Client: What chemical problem does this site on the Clostridia hydrocarbon binding protein, which contains a V4R domain, pose for a minibinder?

Consultant: Its helices present many oily and aromatic side chains, interspersed with polar and charged ones. A binder has to cover the oily surface without crowding it or stranding polar groups away from water. All structures and binding outcomes here come from computation, not measurement.

Client: The target sequence is: MSNTNSIKLQRNWKNMILISHGFFHCWRQTVEETIGQQEAKKLVQRFWELVGQGTAEAYLKKNRDPDSVEDVVQAFARASEVMGETVRVEKDGEAVLLVHDACPWIDSYRDYGSPGQCQLGCDRWFGAAVEGISPRLRVETTACQAAGDQTCARRFTFIS

The starting binder, our first template, is: NSAADYAIVAGYFFAAVKFAPSAEKVDETFDYLEELFKDSDNEDLKDFVRSARIIAKAFKDNL

The predicted pose of the binder on its target:
């Protein structure tokens, strides 16, 4: 009954993530083959910037507290978990850290031969998302698996 | 072609997660897909569509 539906949902969840990553990377590689790697990287950065802007809009529609760094980062963490990312949120004084211990994006970028583009796209997403949420919100990448680190880590601060 | 249908659903899922402004817009997208496949005898595909809606709505609901 509910146990069978839960097993199907878990299977479909994993397959949905896998297939959607393949869909993105096949399109990305097609663009790369057409206009070259350097121009394709610019389009990928713009793509993730647009996604980040859309995430900010969706966040703000939820009557969230954009003046709370922790509220913003917890929303990012919850959304990340839905997409199969293993994350944790840590406080560092007034700053808040979002740490990815495991992420299917680095895996799919590696599988499709462009591991370096993972950080490039992800940084544009976070930058656009925080800019769209609040002009006083800042994000800095302090570790990245694509650069050889054990985790990805982003440090969020609110400027006065 | 079954593989193409799964890819269609995954593409709509990706777009919904990344660009839909709300869980309500996710529901509209997946109402369309359920109608599109209503006469299919592929029950796994129909479950895939229902699963995609659940996951995409969870993404929006948790922001």
């Amino acid at each position: 009954m509910s146990n069978t539906n839960s097993i199907k949902l878990q299977r479909n969840w994993k397959n949905m993530i896998l297939i959607s990553h393949g869909f993105f990377h096949c399109w990305r590689q097609t663009v790369e083959e057409t206009i070259g790697q350097q121009e394709a990287k610019k389009l990928v950065q713009r793509f993730w910037e647009l996604v980040g802007q859309g995430t900010a809009e969706a966040y703000l529609k939820k009557n969230r507290d954009p003046d709370s760094v922790e509220d913003v980062v917890q929303a990012f963490a919850r959304a990340s978990e839905v997409m199969g990312e293993t994350v944790r949120v840590e406080k560092d004084g007034e700053a808040v850290l979002l740490v990815h211990d495991a992420c299917p994006w680095i895996d799919s970028y590696r599988d499709y031969g462009s591991p370096g583009q993972c950080q490039l796209g992800c940084d544009r997403w976070f930058g656009a998302a925080v800019e769209g949420i609040s002009p006083r919100l800042r994000v800095e990448t302090t570790a990245c698996q694509a650069a050889g680190d054990q985790t990805c880590a982003r440090r969020f601060t609110f400027i006065s | 072609n079954s593989a193409a249908d799964y890819a269609i659903v995954a593409g709509y899922f990706f777009a919904a997660v990344k660009f839909a402004p709300s869980a309500e817009k996710v529901d509209e997208t997946f109402d369309y897909l359920e109608e599109l496949f209503k006469d299919s005898d592929n029950e796994d595909l129909k479950d895939f569509v229902r699963s995609a809606r659940i996951i995409a709505k969870a993404f929006k609901d948790n922001l």

What does K18S in the binder's first helix do?

Consultant: That design is expected to be a far stronger binder, and it becomes the template. Lys18 lies against the target's Trp48 and Val51, whereas serine keeps only Val51. The binder's Phe14 now reaches Trp48, and its Phe48 reaches the target's Asn15. Removing a long, charged chain plausibly lets an aromatic ring settle against the tryptophan.

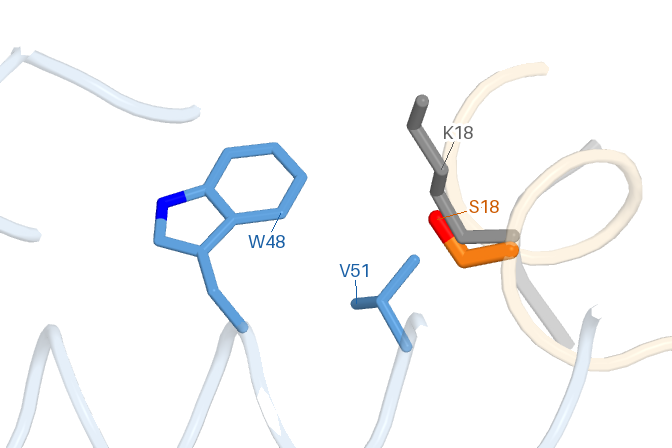
K18S beside the target's Trp48 and Val51, with the old side chain gray, the new one orange and target residues blue. These views use one predicted model apiece and draw its polar contacts as dashes; the text goes by what most predictions agree on, which may be fewer bonds.

Client: What about A10M, F19W, S51V and F59Q together?

Consultant: Expect a far weaker binder. Met10 extends from the target's Ile19 to Met16 and Phe23, but Trp19 gives up the target's Leu50, Val51 on the binder cannot keep serine's hydrogen bond to Asn12, and Gln59 loses the target's Ala79. The binder's Phe13 and Phe14 also shed contacts. No single edit can be blamed, and all are dropped.

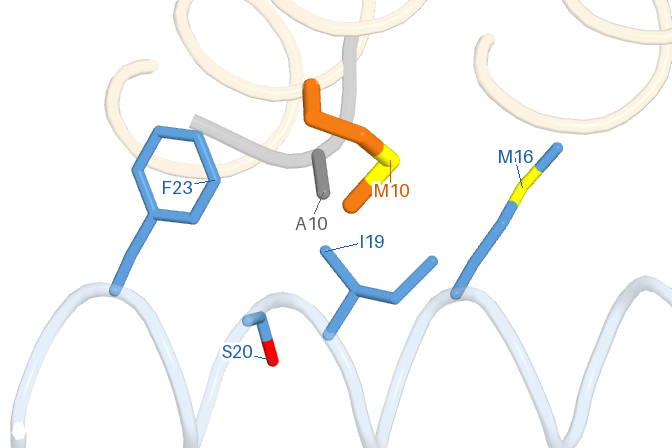
A10M with the target's Met16, Ile19, Ser20 and Phe23.

Client: And A52G with A58L, in the third helix?

Consultant: This pair is expected to make a stronger binder and gives us a new template. Gly52 only grazes the target's Met16, which alanine rested against. Leu58 keeps alanine's partner, the target's Val82, and may cover it more fully. The binder's Phe14 loses Trp105, however, so the contacts don't clearly explain the gain or show which edit supplies it.

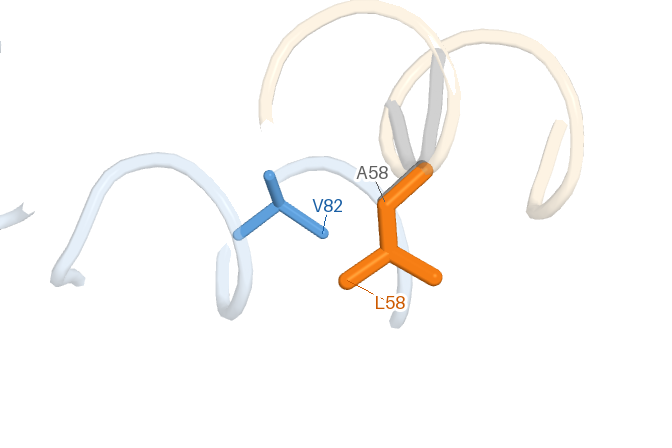
A58L beside the target's Val82.

Client: How do F14L, A20L, I54A and N62F fare?

Consultant: The design is expected to be a weaker binder, so the template stays. Phe14 sits among the target's Ser20, Phe23, Phe24, Phe47 and Trp48; leucine retains only Ser20. Ala54 loses the target's Leu9, and Leu20 adds little. Phe62 picks up the target's Val82 and moves its backbone hydrogen bond from Arg78 to Arg64. Leaving the aromatic cluster is a likely cost, though it isn't isolated.

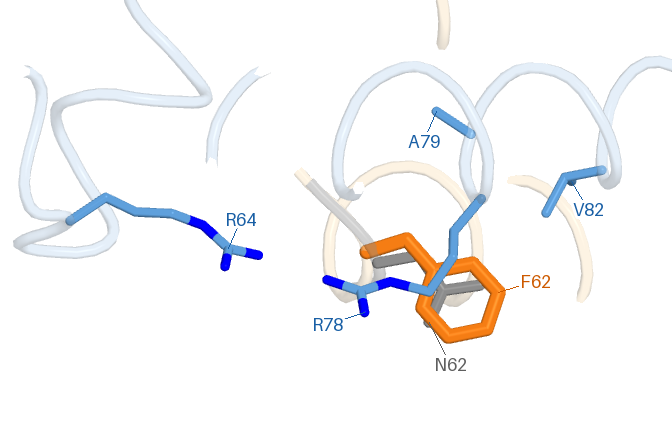
N62F with the target's Arg64, Arg78, Ala79 and Val82.

Client: Suppose we pair A10M with G11E.

Consultant: It is expected to be about as strong a binder, and the template is unchanged. Met10 adds the target's Met16 and Phe23, Glu11 leans on Phe23 too, and salt bridges form with the target's Lys8 and Lys62. Meanwhile the binder's Phe14 slips off Phe24 and Trp48. The gains and losses may cancel.

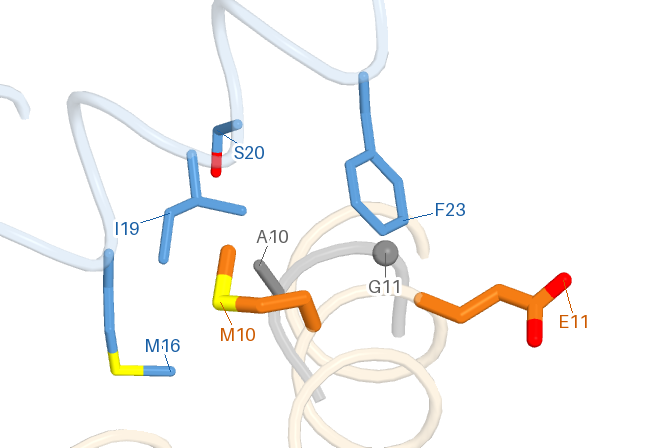
A10M and G11E near the target's Met16, Ile19, Ser20 and Phe23.

Client: What happens with F13N alone?

Consultant: It is expected to be a far weaker binder and is set aside. Phe13, in the first helix, spans the target's Met16 and Met83, while asparagine reaches only Met16. The binder's neighboring Phe14 also loses Phe24. Methionines pack well against aromatic rings, and a short polar amide is probably a poor substitute.

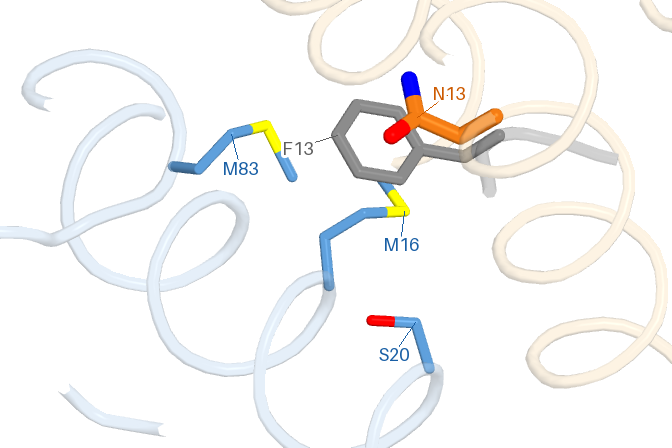
F13N with the target's Met16, Ser20 and Met83.

Client: And F13I with I54N?

Consultant: A far weaker binder is expected, so neither edit is kept. The prediction finds no reliable placement on the target, leaving no new contacts to read. In the template, Phe13 meets the target's methionines and Ile54 its Leu9, so the edits may disturb two oily patches at once.

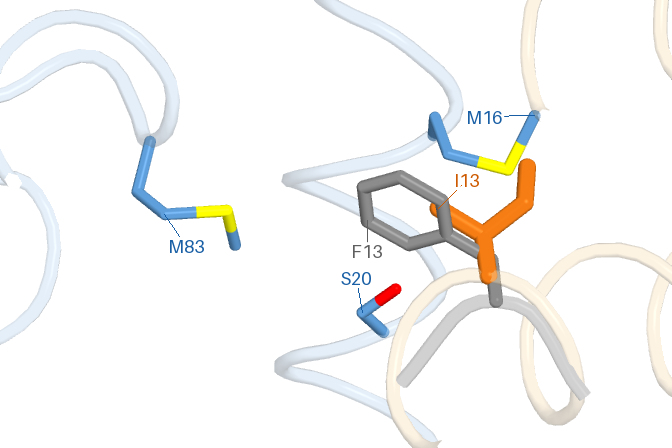
F13I laid onto the template's pose, near the target's Met16, Ser20 and Met83.

Client: What do S18R and L58Y do?

Consultant: They are expected to produce a far weaker binder, and we keep the template. Arg18 holds the target's Val51, adds Trp125 and makes a backbone hydrogen bond to Thr55. Yet the binder's Phe14 loses Ser20, Phe24 and Phe47, and Tyr58 lets go of Val82. As with lysine, a long chain at position 18 may displace Phe14, although the tyrosine could also be responsible.

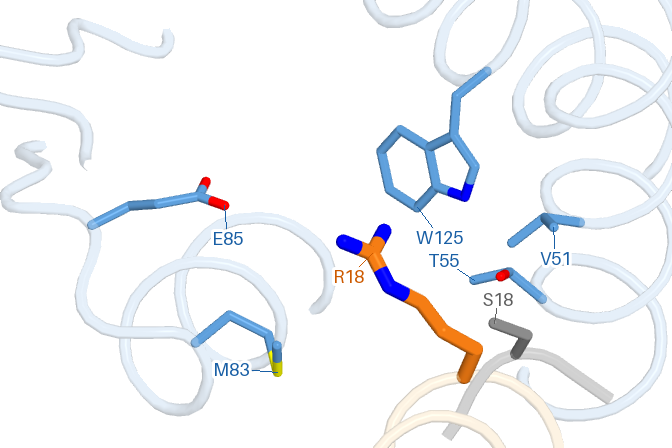
S18R with the target's Val51, Thr55 and Trp125.

Client: How about A10I, F48Y, G52P and F59Y?

Consultant: That combination is expected to be a weaker binder and goes no further. Ile10 gains the target's Phe23 but loses a backbone hydrogen bond to Ser20. Tyr48 keeps the target's Asn12 while losing Asn15 and Met16. Pro52 touches Met16, though proline can distort a helix. Tyr59 preserves phenylalanine's contacts, so suspicion falls more on the other edits.

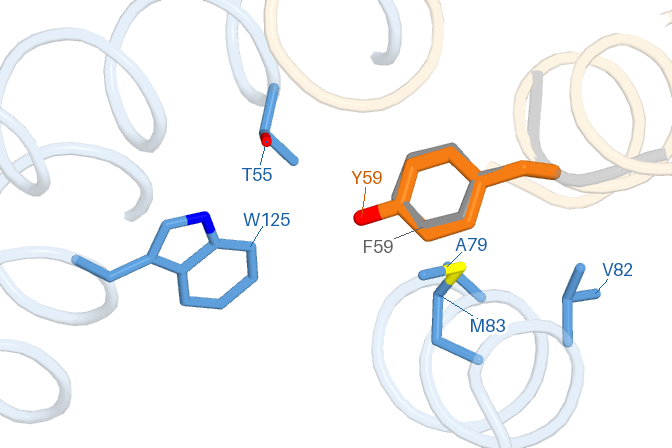
F59Y near the target's Ala79, Val82 and Met83.

Client: And A10L with L63V, at the binder's tail?

Consultant: Here the expectation is a far weaker binder, so the template holds. Leu10 adds the target's Met16 and Phe23 but loses the bond to Ser20, while Val63 trades the target's Thr55 for Tyr59 and Ala79. The binder's Phe13 loses Met83, and its Phe14 loses Ser20 and Phe24. Bulk at position 10 may shift these rings, but the tail edit confounds that reading.

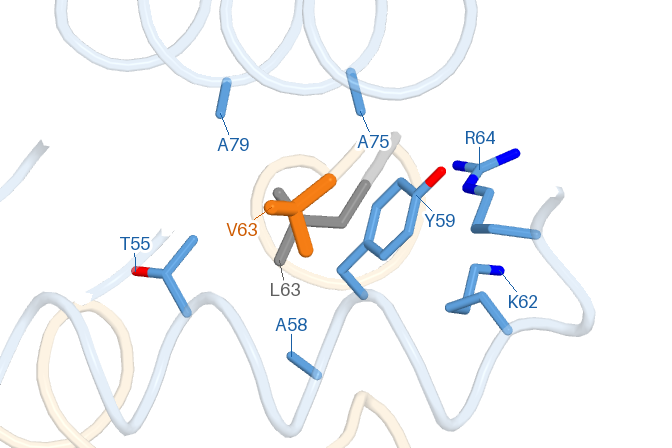
L63V among the target's Thr55, Ala58, Tyr59 and Ala79.

Client: What comes of A7L, A10V, F19L and P21F?

Consultant: This design is expected to be a far weaker binder and is discarded. Leu7, like alanine, merely brushes the target's Ile19, and Val10 touches Ser20 without the hydrogen bond. In the binder's loop, Leu19 loses Phe19's hold on the target's Phe47, Leu50 and Val51, and Phe21 loses proline's contact with Lys61. Phe14 again leaves the target's Phe24 and Trp48. Oily residues alone evidently don't ensure a fit.

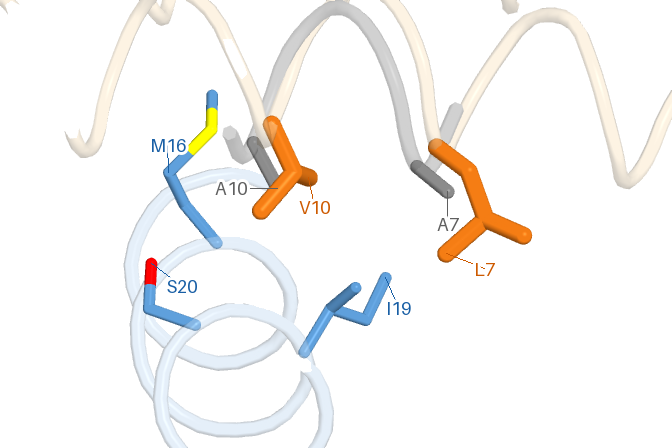
A10V and A7L near the target's Met16, Ile19 and Ser20.

Client: What about A3P, S18Q, A20G and F59Y?

Consultant: They are expected to give a weaker binder, and none is adopted. Pro3 and Gly20 have no lasting target contact, and Tyr59 keeps the same partners. Gln18 reaches the target's Trp48, as lysine does in the starting binder, while the binder's Val17 loses Met83 and its Pro21 loses Lys61. That fits a preference for a short residue at 18 without proving it.

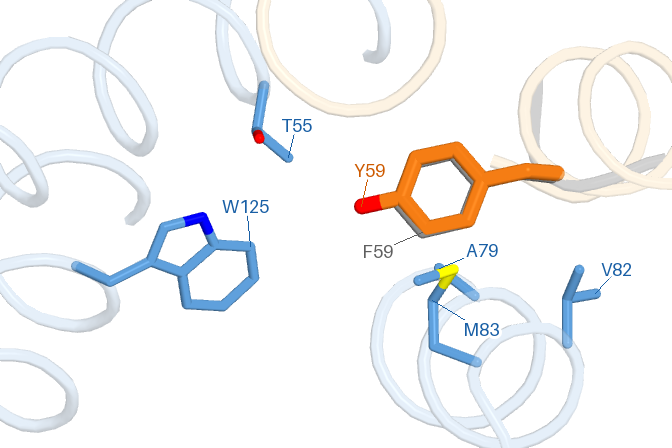
F59Y with the target's Thr55, Ala79, Val82 and Met83.

Client: And F13M with L63Q?

Consultant: Expect a far weaker binder, leaving the template in place. No dependable complex emerges, so I can only reason from the old contacts. Methionine lacks Phe13's flat ring, and glutamine puts a polar group where Leu63 rests on the target's Thr55 and Ala58. Either could matter.

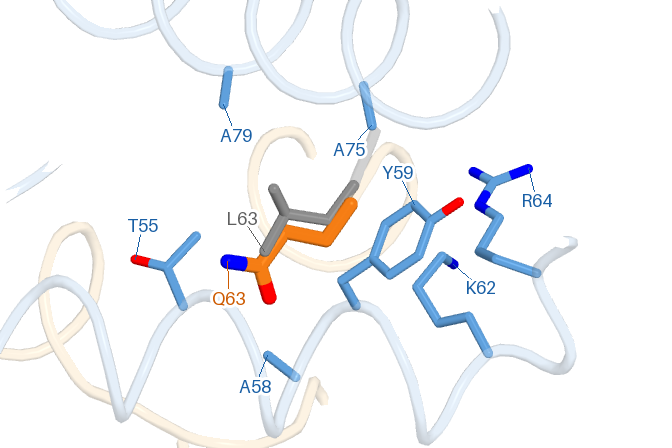
L63Q laid onto the template's pose, near the target's Thr55, Ala58 and Lys62.

Client: How do A7K, G11A, F59Y and K60V compare?

Consultant: This design is expected to be a stronger binder, and it takes over as the template. Lys7 and Ala11 turn glancing touches into packing against the target's Ile19 and Phe23, respectively. Tyr59 retains Ala79, Val82 and Met83, while Val60 only skims the target's Lys62. The binder's Phe14 regains Trp105, though its Val17 loses Met83 and its Phe19 loses Leu50. A snugger first helix may explain the gain, but the credit belongs to the set.

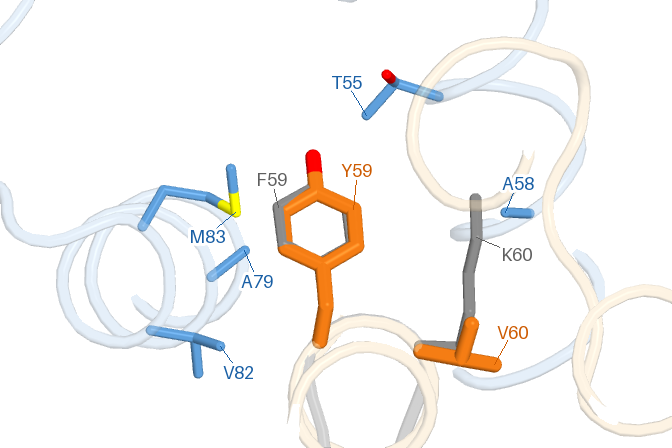
F59Y and K60V near the target's Ala58, Ala79, Val82 and Met83.

Client: What does A11I do by itself?

Consultant: It is expected to make a weaker binder, so alanine stays. Isoleucine meets the same target residue, Phe23, while the binder's Ala10 comes off Ser20. Since glutamate is tolerated here in an earlier pair, branching close to the backbone may matter more than size alone.

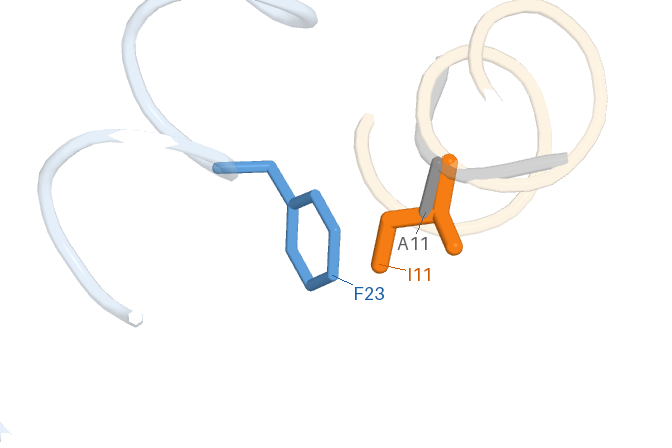
A11I beside the target's Phe23.

Client: And F48P?

Consultant: A far weaker binder is expected, and Phe48 is retained. Its ring covers the target's Asn12, Asn15 and Met16; proline keeps only Asn12. The binder's Tyr6 picks up contacts nearby, but its Phe14 loses Trp48 and Trp105. Proline removes the ring and a backbone hydrogen bond donor, so it probably harms both packing and the third helix.

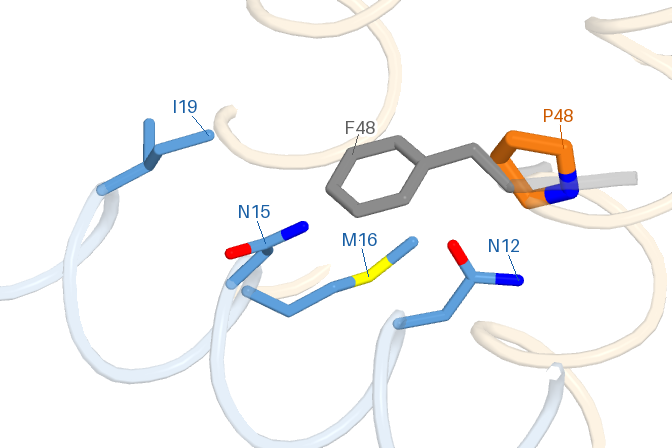
F48P with the target's Asn12, Asn15, Met16 and Ile19.

Client: What about F13V?

Consultant: It is expected to be a far weaker binder and is not kept. Valine scarcely reaches the target's Met16 and misses Met83. The binder's Val17 takes up Met83, but its Phe14 loses Phe23. Polar and oily replacements both fare badly at position 13, suggesting that the ring's shape and reach matter.

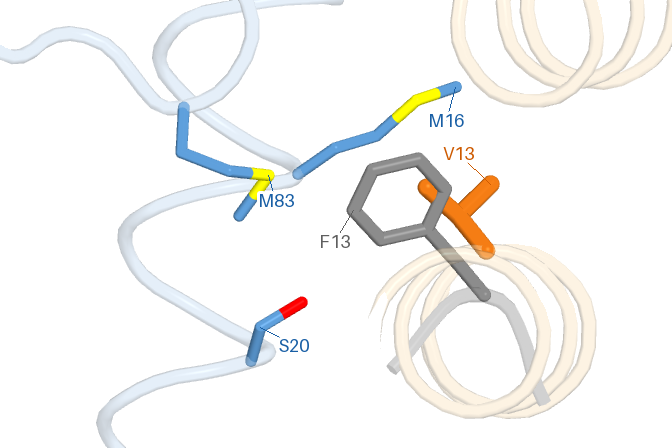
F13V near the target's Met16, Ser20 and Met83.

Client: Which design is best overall?

Consultant: The template carrying A7K, G11A, K18S, A52G, A58L, F59Y and K60V, which is expected to be a far stronger binder than the start. Its sequence is: NSAADYKIVAAYFFAAVSFAPSAEKVDETFDYLEELFKDSDNEDLKDFVRSGRIIAKLYVDNL

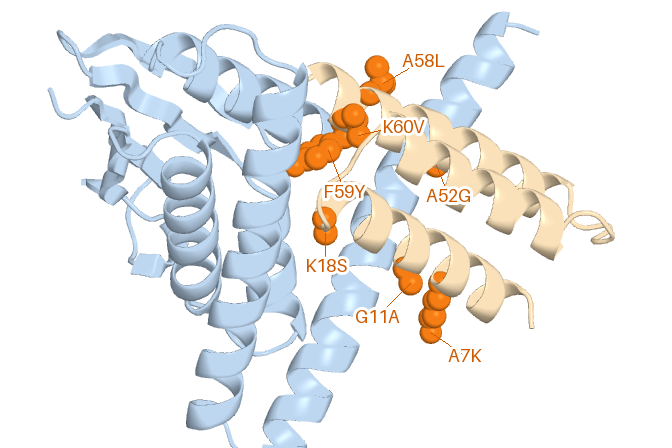
The whole final complex, with the target pale blue, the binder pale orange and side chains that differ from the start as orange spheres.

Client: So what does this target want from a binder?

Consultant: The predictions favor aromatic anchors with compact neighbors. On the binder, Phe13 spans the target's Met16 and Met83, Phe14 fills the cluster around Phe23, Phe24, Phe47, Trp48 and Trp105, and Phe48 covers Asn12, Asn15 and Met16. They also favor a short serine at binder position 18 and alanine at 11.

Less firmly, because these edits come in groups, they favor keeping Ala10 and Phe19, leucine at 58 and 63, an aromatic ring at 59, and Ser51 for its hydrogen bond to the target's Asn12. They argue against removing the anchor rings, long chains at 18, isoleucine at 11 and proline at 48. Above all, they discourage new contacts that come at the cost of Phe13 or Phe14.